# Mutating a nanobody against a bacterial enamine/imine deaminase

The starting nanobody sat with CDR2 against a helix of the deaminase and CDR3 among the neighbouring loops.

Target: MIKRMPTSYGDVTLPACVVAGDYIFLSCHAGGHESADIIYQMEASFDSLGKSLESAGASFDDIVQINLYLKNIEDFRTARDVFYKYFKNGFPARMTTTTDFVSPPCLCMLDAIAYKQQNT

Starting binder: QVQLVESGGALVQPGGSLRLSCAASGFTVSSYPMRWYRQAPGKEREWVAGILGLSGRTKYEDSVKGRFTISRDDARNTVYLQMNSLKPEDTAVYYCAKLVGFVGGVESLYWGQGTQVTVSS

The predicted pose of the binder on its target:
């Protein structure tokens, strides 16, 4: 069974996440573009990701895989260190890469796959 | 329907204090990032302060840091901007904004109508 959780702003081509059985596939999340501060944008990205997880009945502890996208490789260590705030019970598998973003002030994005066993 | 209604703008003397309110309806303020912007005559609208929805983390533009405090009252569904040590350069229309969507790297904002703050001797 597949459930698609929409975004609040009506881009029907991009759900916030897709639930497929026990797996939750989260679209890329970002935030904090009012400030050119990588720590602030990382926290805003995690806050946004957390809201999408909540809509699917999951939490950060359910994330098994995460991708970190960065505009500037120099931000890697600072951005990586923010993970300690959100992963208290072990870290997910992770890819970290650099890329250009659609939104020019964006410094980072996160997408993820979560696993949440369904009740029988 | 989403609505944001700012209030509390007034004429104050330099060094004075003022608290702006942004009463929200149609959504829960703690569920979304909320921001204050300001626009002085002949200038572009500029960001002043923000509060994240989930964590409640706050951030300020450098010229107001230490003088302004953003906060929220979830019971009243209201966002505040406490402005202390006001200066003539703080004169502007102040706008509350709700971050509507933020998936896929695209930000969309919903704006209030604004409230006038004037700092003059």
């Amino acid at each position: 069974m597949i459930k698609r959780m929409p975004t609040s702003y009506g881009d029907v081509t991009l759900p916030a996440c897709v639930v497929a059985g026990d797996y939750i596939f989260l679209s890329c999340h970002a935030g904090g573009h009012e400030s050119a501060d990588i720590i602030y944008q990382m926290e805003a990205s995690f806050d946004s990701l957390g809201k999408s997880l909540e809509s699917a009945g999951a939490s950060f502890d359910d994330i098994v895989q995460i991708n970190l996208y960065l505009k500037n490789i120099e931000d890697f260590r600072t951005a990586r260190d923010v993970f300690y705030k959100y992963f208290k019970n072990g870290f997910p598998a992770r890819m970290t890469t650099t890329t250009d973003f659609v939104s020019p002030p964006c410094l980072c994005m996160l997408d993820a796959i979560a696993y949440k066993q369904q009740n029988t | 329907q989403v609505q944001l209604v700012e209030s509390g703008g007034a004429l104050v003397q330099p060094g004075g204090s003022l608290r702006l309110s942004c009463a929200a309806s149609g959504f829960t303020v703690s569920s979304y990032p909320m921001r204050w912007y300001r626009q002085a005559p002949g200038k572009e609208r500029e960001w002043v302060a923000g509060i994240l929805g989930l964590s409640g983390r706050t951030k300020y533009e450098d010229s107001v840091k230490g003088r302004f405090t953003i906060s929220r009252d979830d019971a009243r569904n209201t966002v505040y901007l406490q402005m202390n040590s006001l200066k003539p350069e703080d004169t502007a229309v102040y706008y509350c904004a709700k971050l509507v969507g933020f998936v896929g790297g695209v930000e969309s904002l919903y704006w209030g109508q604004g409230t006038q703050v004037t700092v003059s001797s």

With each chain numbered sequentially, binder Arg35, Arg57 and Lys59 formed salt bridges with target Glu34, Glu43 and Asp37, respectively. All structures and binding outcomes were computed, not measured. Each design mutated the best binder so far, the template, and was compared with it.

## Design 1

With serine 31 to tyrosine and lysine 59 to tyrosine introduced, predicted affinity fell sharply, and no reliable pose emerged. Ser31 had only grazed target Lys51, so losing the bridge from Lys59 to target Asp37 seemed the likelier cause.

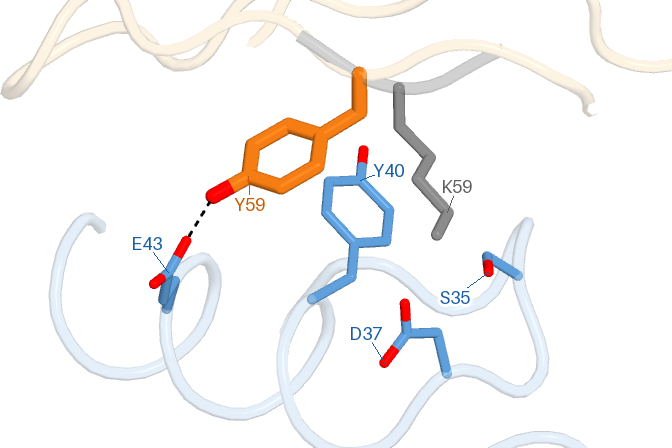
Lysine 59 to tyrosine (old side chain gray, new orange) beside target Ser35, Asp37 and Tyr40 (blue). Each close-up shows one of several predicted models, with close polar atoms joined by dashes; only those that persist from model to model count as bonds in the text.

## Design 2

Here was the deal with glycine 50 to tryptophan: modelled binding was far worse, and placement uncertain. Gly50 had brushed target Glu34 and Tyr40, probably leaving no room for an indole ring.

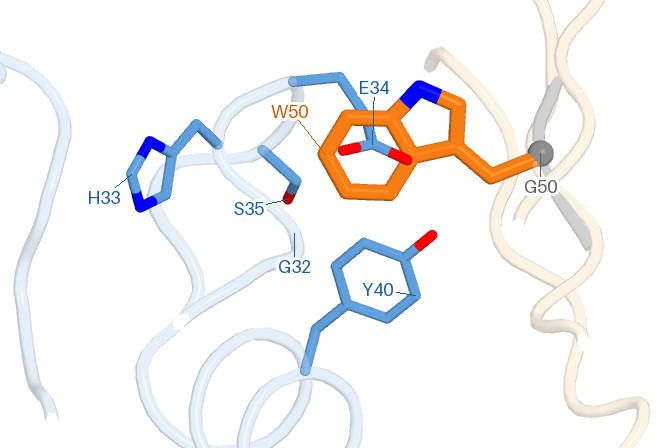
Glycine 50 to tryptophan, overlaid on the template's pose, near target Glu34 and Tyr40.

## Design 3

When it came to arginine 35 to threonine plus leucine 54 to lysine, predicted binding got much worse, without a dependable pose. Threonine could not replace the salt bridge to target Glu34, and lysine brought positive charge to where leucine had touched target Lys51. Either could have hurt.

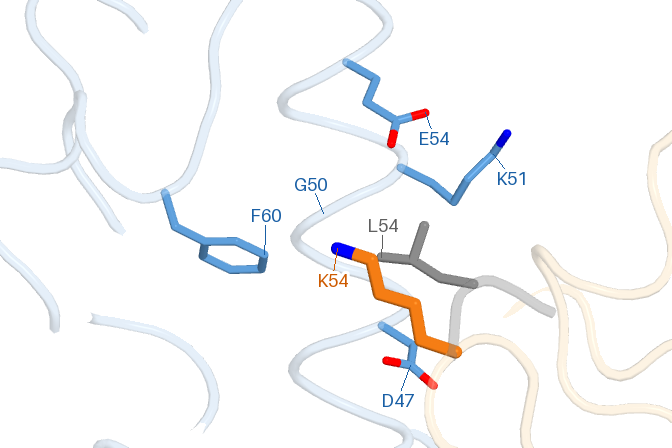
Leucine 54 to lysine near target Asp47, Gly50 and Lys51.

## Design 4

The variant with arginine 35 to tyrosine, leucine 54 to histidine, arginine 57 to histidine and phenylalanine 102 to threonine was predicted to engage far less strongly than the template. It could not be placed reliably, perhaps because it gave up the bridges to target Glu34 and Glu43.

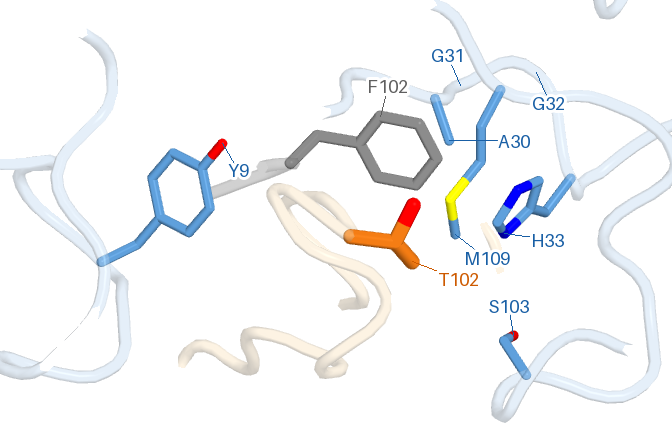
Phenylalanine 102 to threonine near target Ala30 and Gly31.

## Design 5

Under lysine 59 to valine, valine 103 to tyrosine, glycine 104 to methionine and glutamate 107 to arginine, the computed interaction was heavily disfavoured and the pose unresolved. Target Asp37 lost its charged partner, and bulkier residues may have crowded CDR3 where it had hydrogen-bonded to target Tyr9 and Cys28.

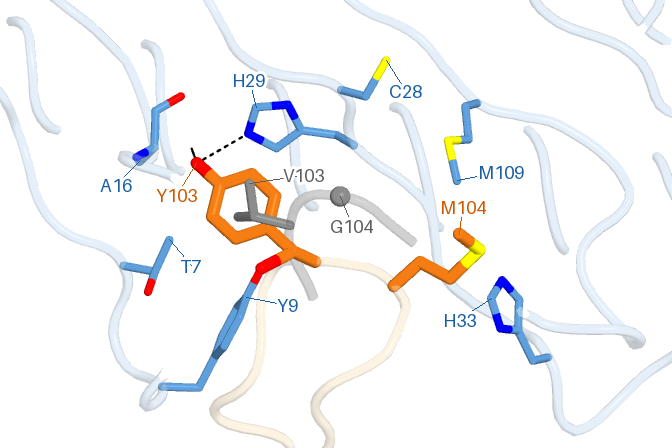
Valine 103 to tyrosine and glycine 104 to methionine near target Tyr9 and Cys28.

## Design 6

With leucine 52 to phenylalanine introduced, predicted affinity dropped steeply, leaving no trustworthy pose. Leu52 had nestled against target Tyr40, Glu43, Ala44 and Asp47. That helix surface apparently could not accommodate a larger, rigid ring, even a hydrophobic one.

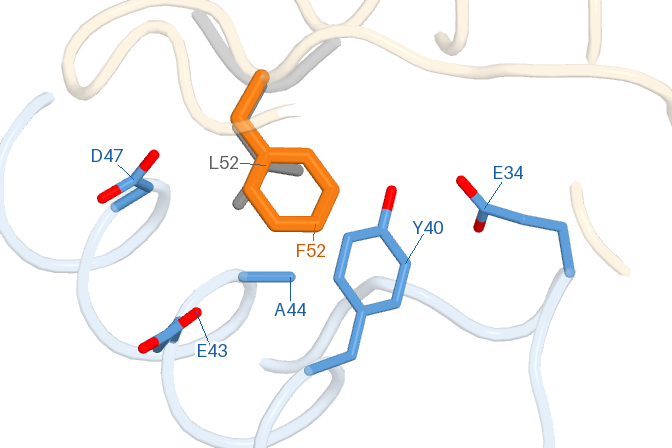
Leucine 52 to phenylalanine, overlaid on the template's pose, near target Tyr40, Glu43 and Ala44.

## Design 7

The story with arginine 57 to valine, lysine 59 to isoleucine, glycine 101 to leucine and glutamate 107 to histidine was far worse modelled binding. No clear pose emerged, plausibly because hydrocarbon side chains could not pair with target Glu43 and Asp37.

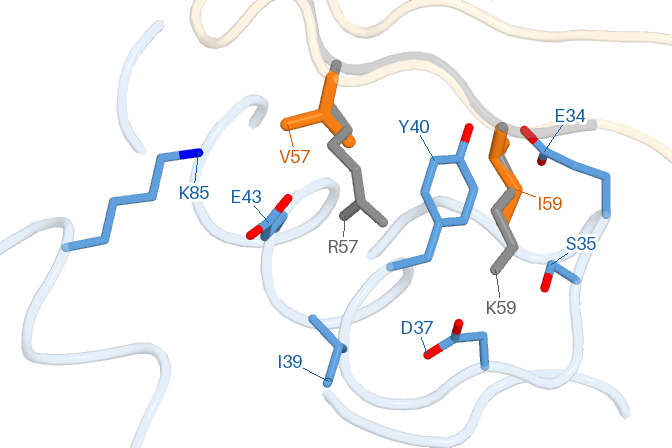
Lysine 59 to isoleucine and arginine 57 to valine near target Asp37, Tyr40 and Glu43.

## Design 8

As for arginine 35 to glutamine, serine 55 to lysine, glycine 101 to alanine and glycine 105 to serine, predicted binding got much worse, with placement unsettled. Suspects included losing Arg35's bridge to target Glu34 and Ser55's side-chain hydrogen bond to target Asp47.

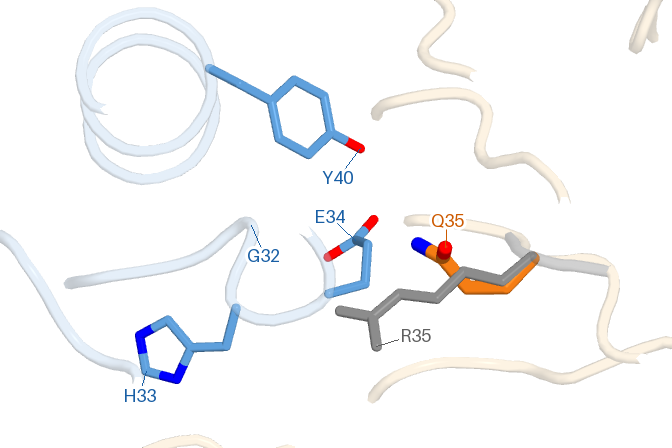
Arginine 35 to glutamine, overlaid on the template's pose, near target Glu34.

## Design 9

The variant with leucine 52 to isoleucine, serine 55 to lysine, phenylalanine 102 to tryptophan and glycine 104 to tyrosine was expected to engage far more weakly. It altered CDR2's helix contacts while enlarging CDR3 near target Cys28 and Ala30. Without a credible pose the cause stayed open, and the start remained the template.

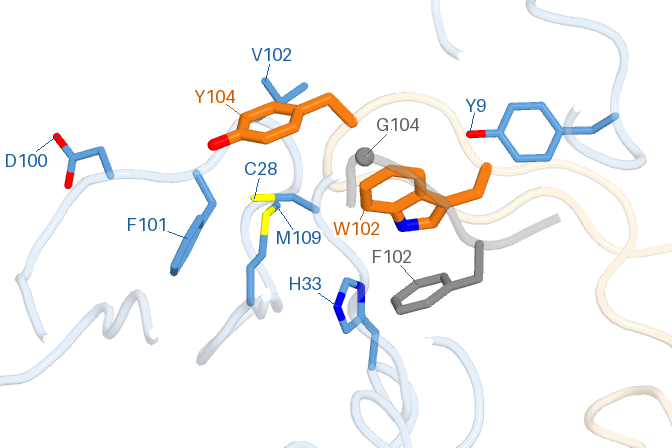
Phenylalanine 102 to tryptophan and glycine 104 to tyrosine, overlaid on the template's pose, near target Cys28 and His33.

## Design 10

Under phenylalanine 102 to glycine, the predicted interaction was strongly favoured, and this became the template. The ring had rested on target Ala30 and Gly31, whereas glycine made a backbone-to-backbone hydrogen bond with Ala30. Binder Gly101 also gained a hydrogen bond to target Tyr9, Val106 packed against that tyrosine, and Val103 reached target His29. Small, flexible glycine probably let the whole loop settle closer.

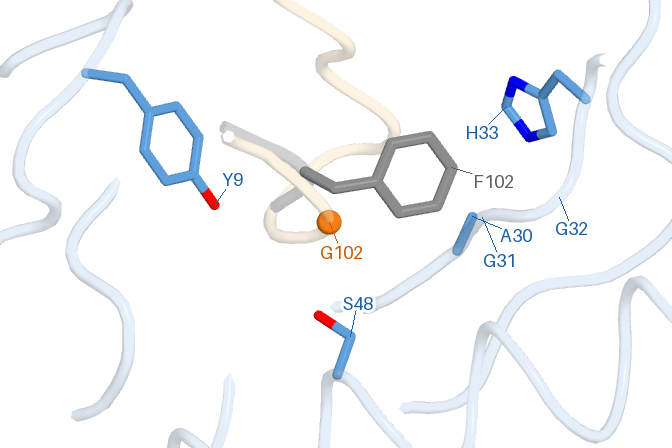
Phenylalanine 102 to glycine near target Tyr9, Ala30 and Gly31.

## Design 11

With valine 106 to phenylalanine and serine 108 to glutamate introduced, predicted affinity held about steady. Phe106 extended valine's contact with target Tyr9 to Gly10 and Asp11. Binder position 108, previously free, now touched Tyr9 and hydrogen-bonded to Gly10's backbone. The extra contacts brought no clear benefit, and neither mutation was kept.

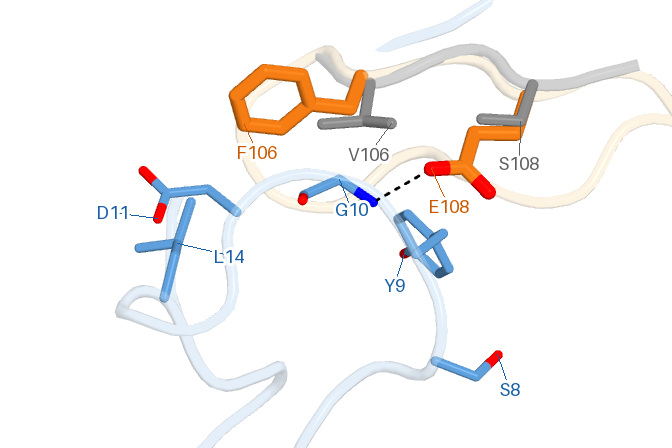
Valine 106 to phenylalanine and serine 108 to glutamate near target Tyr9, Gly10 and Asp11.

## Design 12

Here was the deal with valine 106 to phenylalanine alone: modelled binding was about the same, so the template stood. The ring took over valine's contact with target Tyr9, while Leu52 slipped off target Asp47 and Glu107 lost a hydrogen bond to target Gly32.

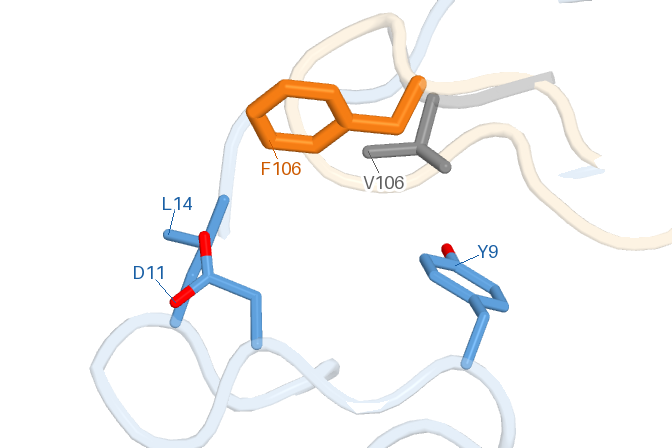
Valine 106 to phenylalanine near target Tyr9, Asp11 and Leu14.

## Design 13

When it came to glycine 56 to asparagine, predicted binding stayed roughly where it was. Neither residue held a steady contact with the target, and the mutation was dropped.

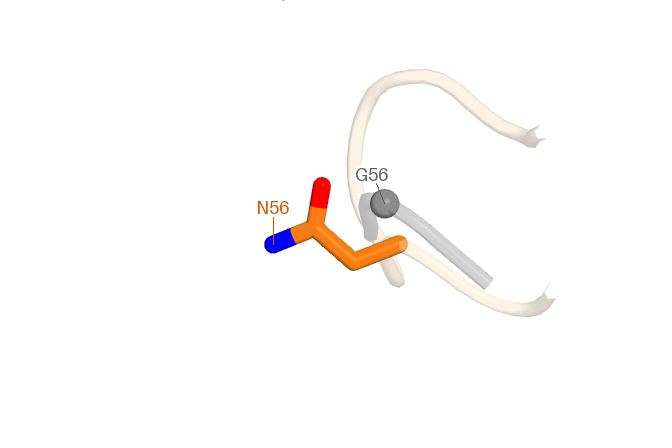
Glycine 56 to asparagine, with no target residue close enough to draw.

## Design 14

The variant with arginine 35 to lysine and arginine 57 to tyrosine was predicted to engage more strongly, and became the template. Lys35 preserved the bridge to target Glu34. Tyr57 still lay against target Tyr40 and Glu43 but lacked arginine's bridges to Asp37 and Glu43, and binder Ser55 lost a hydrogen bond to target Asp47. These contacts did not explain the gain.

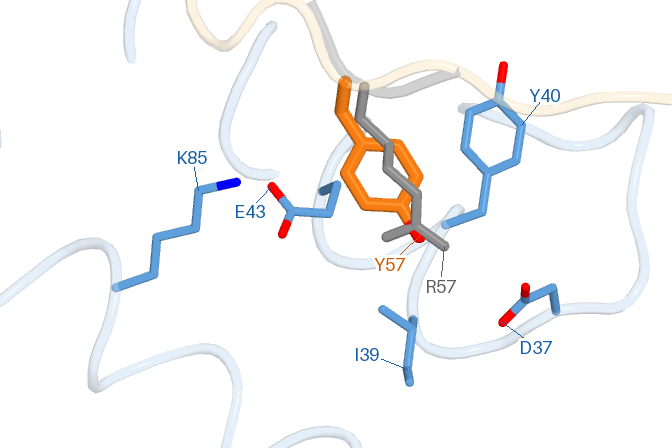
Arginine 57 to tyrosine near target Asp37, Tyr40 and Glu43.

## Design 15

Under leucine 52 to tryptophan and glycine 105 to tyrosine, the computed interaction was strongly disfavoured, with no convincing pose. Crowding seemed likely, either at the helix, as in design 6, or where Gly105 had skimmed target Cys28, Ala30, His33 and Met109.

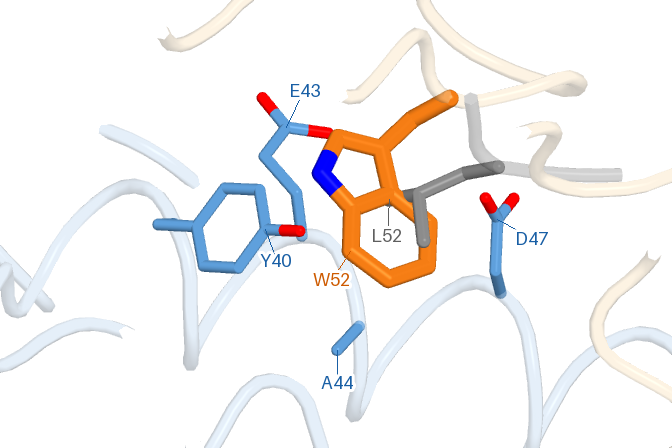
Leucine 52 to tryptophan near target Tyr40, Glu43, Ala44 and Asp47.

## Design 16

With lysine 35 to arginine, glycine 53 to alanine, tyrosine 57 to arginine and valine 106 to phenylalanine introduced, predicted affinity rose, giving a new template. The restored arginines bridged target Glu34 and Glu43, and Phe106 covered target Tyr9 through Asp11. Ala53 kept glycine's backbone hydrogen bond to target Asp47, while binder Pro33, Leu54 and Ser55 gained contacts with target Asp47, Tyr86 and Glu43, respectively.

Only Ala53 separated this sequence from design 12, which pointed to alanine helping in this background, perhaps by steadying CDR2.

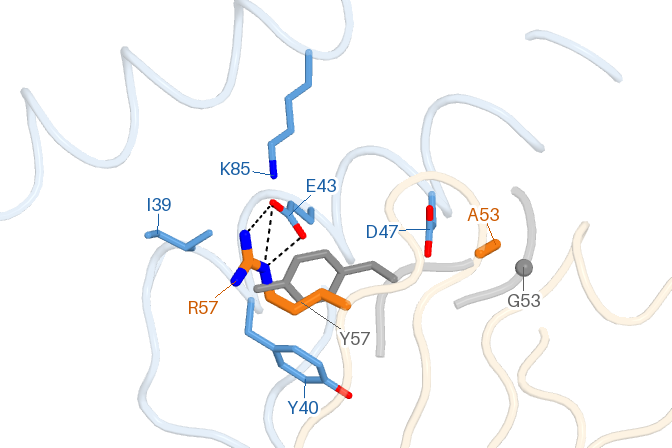
Tyrosine 57 to arginine and glycine 53 to alanine near target Tyr40, Glu43 and Asp47.

## Design 17

The story with threonine 28 to alanine, tyrosine 32 to aspartate, proline 33 to aspartate and serine 108 to leucine was far worse predicted binding. Asp33 sat near target Asp47, probably repelling it. Asp32 retained little of tyrosine's contact with target Lys51, Leu108 left target Tyr9, and binder position 28 stayed uninvolved.

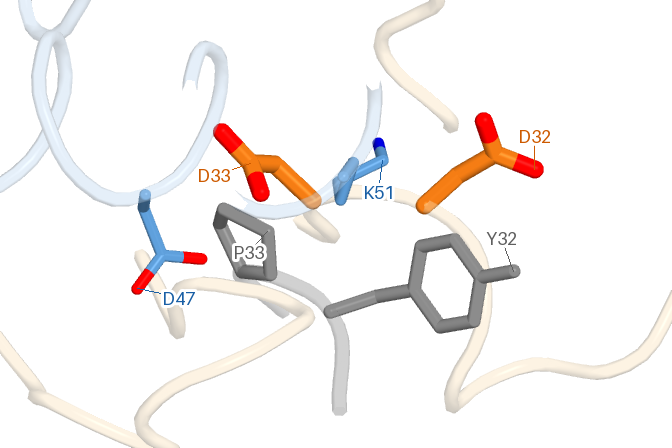
Proline 33 to aspartate and tyrosine 32 to aspartate near target Asp47 and Lys51.

## Design 18

As for glycine 104 to arginine plus glutamate 107 to arginine, modelled binding got much worse, despite removing a negative charge near target Glu34. Binder positions 104 and 102 lost their backbone hydrogen bonds to target Cys28 and Ala30, suggesting that added bulk displaced CDR3.

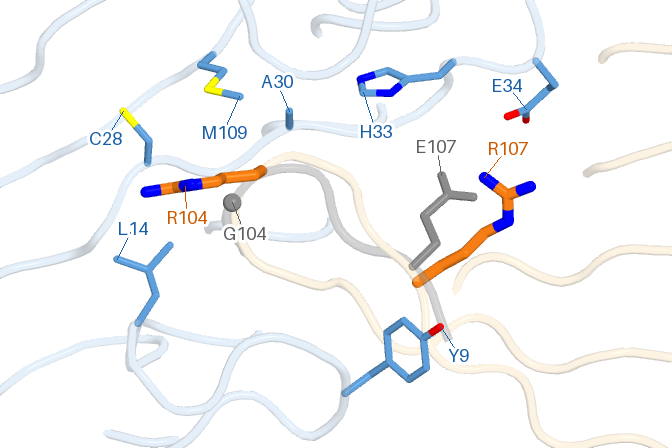
Glycine 104 to arginine and glutamate 107 to arginine near target Cys28, Ala30 and Glu34.

## What this target wants

Design 16 was best overall, predicted to bind far better than the start. It carried glycine 53 to alanine, phenylalanine 102 to glycine and valine 106 to phenylalanine.

Final binder: QVQLVESGGALVQPGGSLRLSCAASGFTVSSYPMRWYRQAPGKEREWVAGILALSGRTKYEDSVKGRFTISRDDARNTVYLQMNSLKPEDTAVYYCAKLVGGVGGFESLYWGQGTQVTVSS

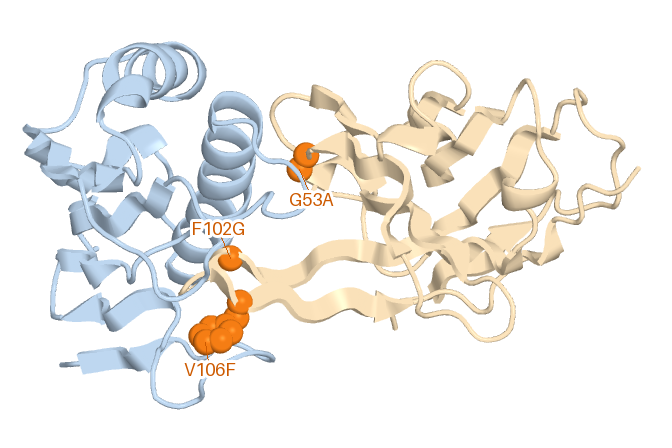
The final complex, with the target pale blue, the binder pale orange and side chains differing from the start as orange spheres.

The predictions favoured a slim CDR3, with Gly102 and Gly104 pairing with the backbone of target Ala30 and Cys28, and Val103 tucked against target Tyr9 and Leu14. Binder position 106 accepted valine or phenylalanine. Along the target helix, they favoured Leu52, Ala53 and Leu54 beside a hydrogen-bonding Ser55.

The better designs kept arginine or lysine at binder position 35 for target Glu34, and Lys59 for target Asp37, although neither charge was tested alone. Binder position 57 could be arginine or, alongside Lys35, tyrosine.

The predictions argued most clearly against aromatic bulk at binder positions 50, 52 and 102. Combined mutations also suggested avoiding large residues at 104 and 105, and an acidic side chain facing target Asp47.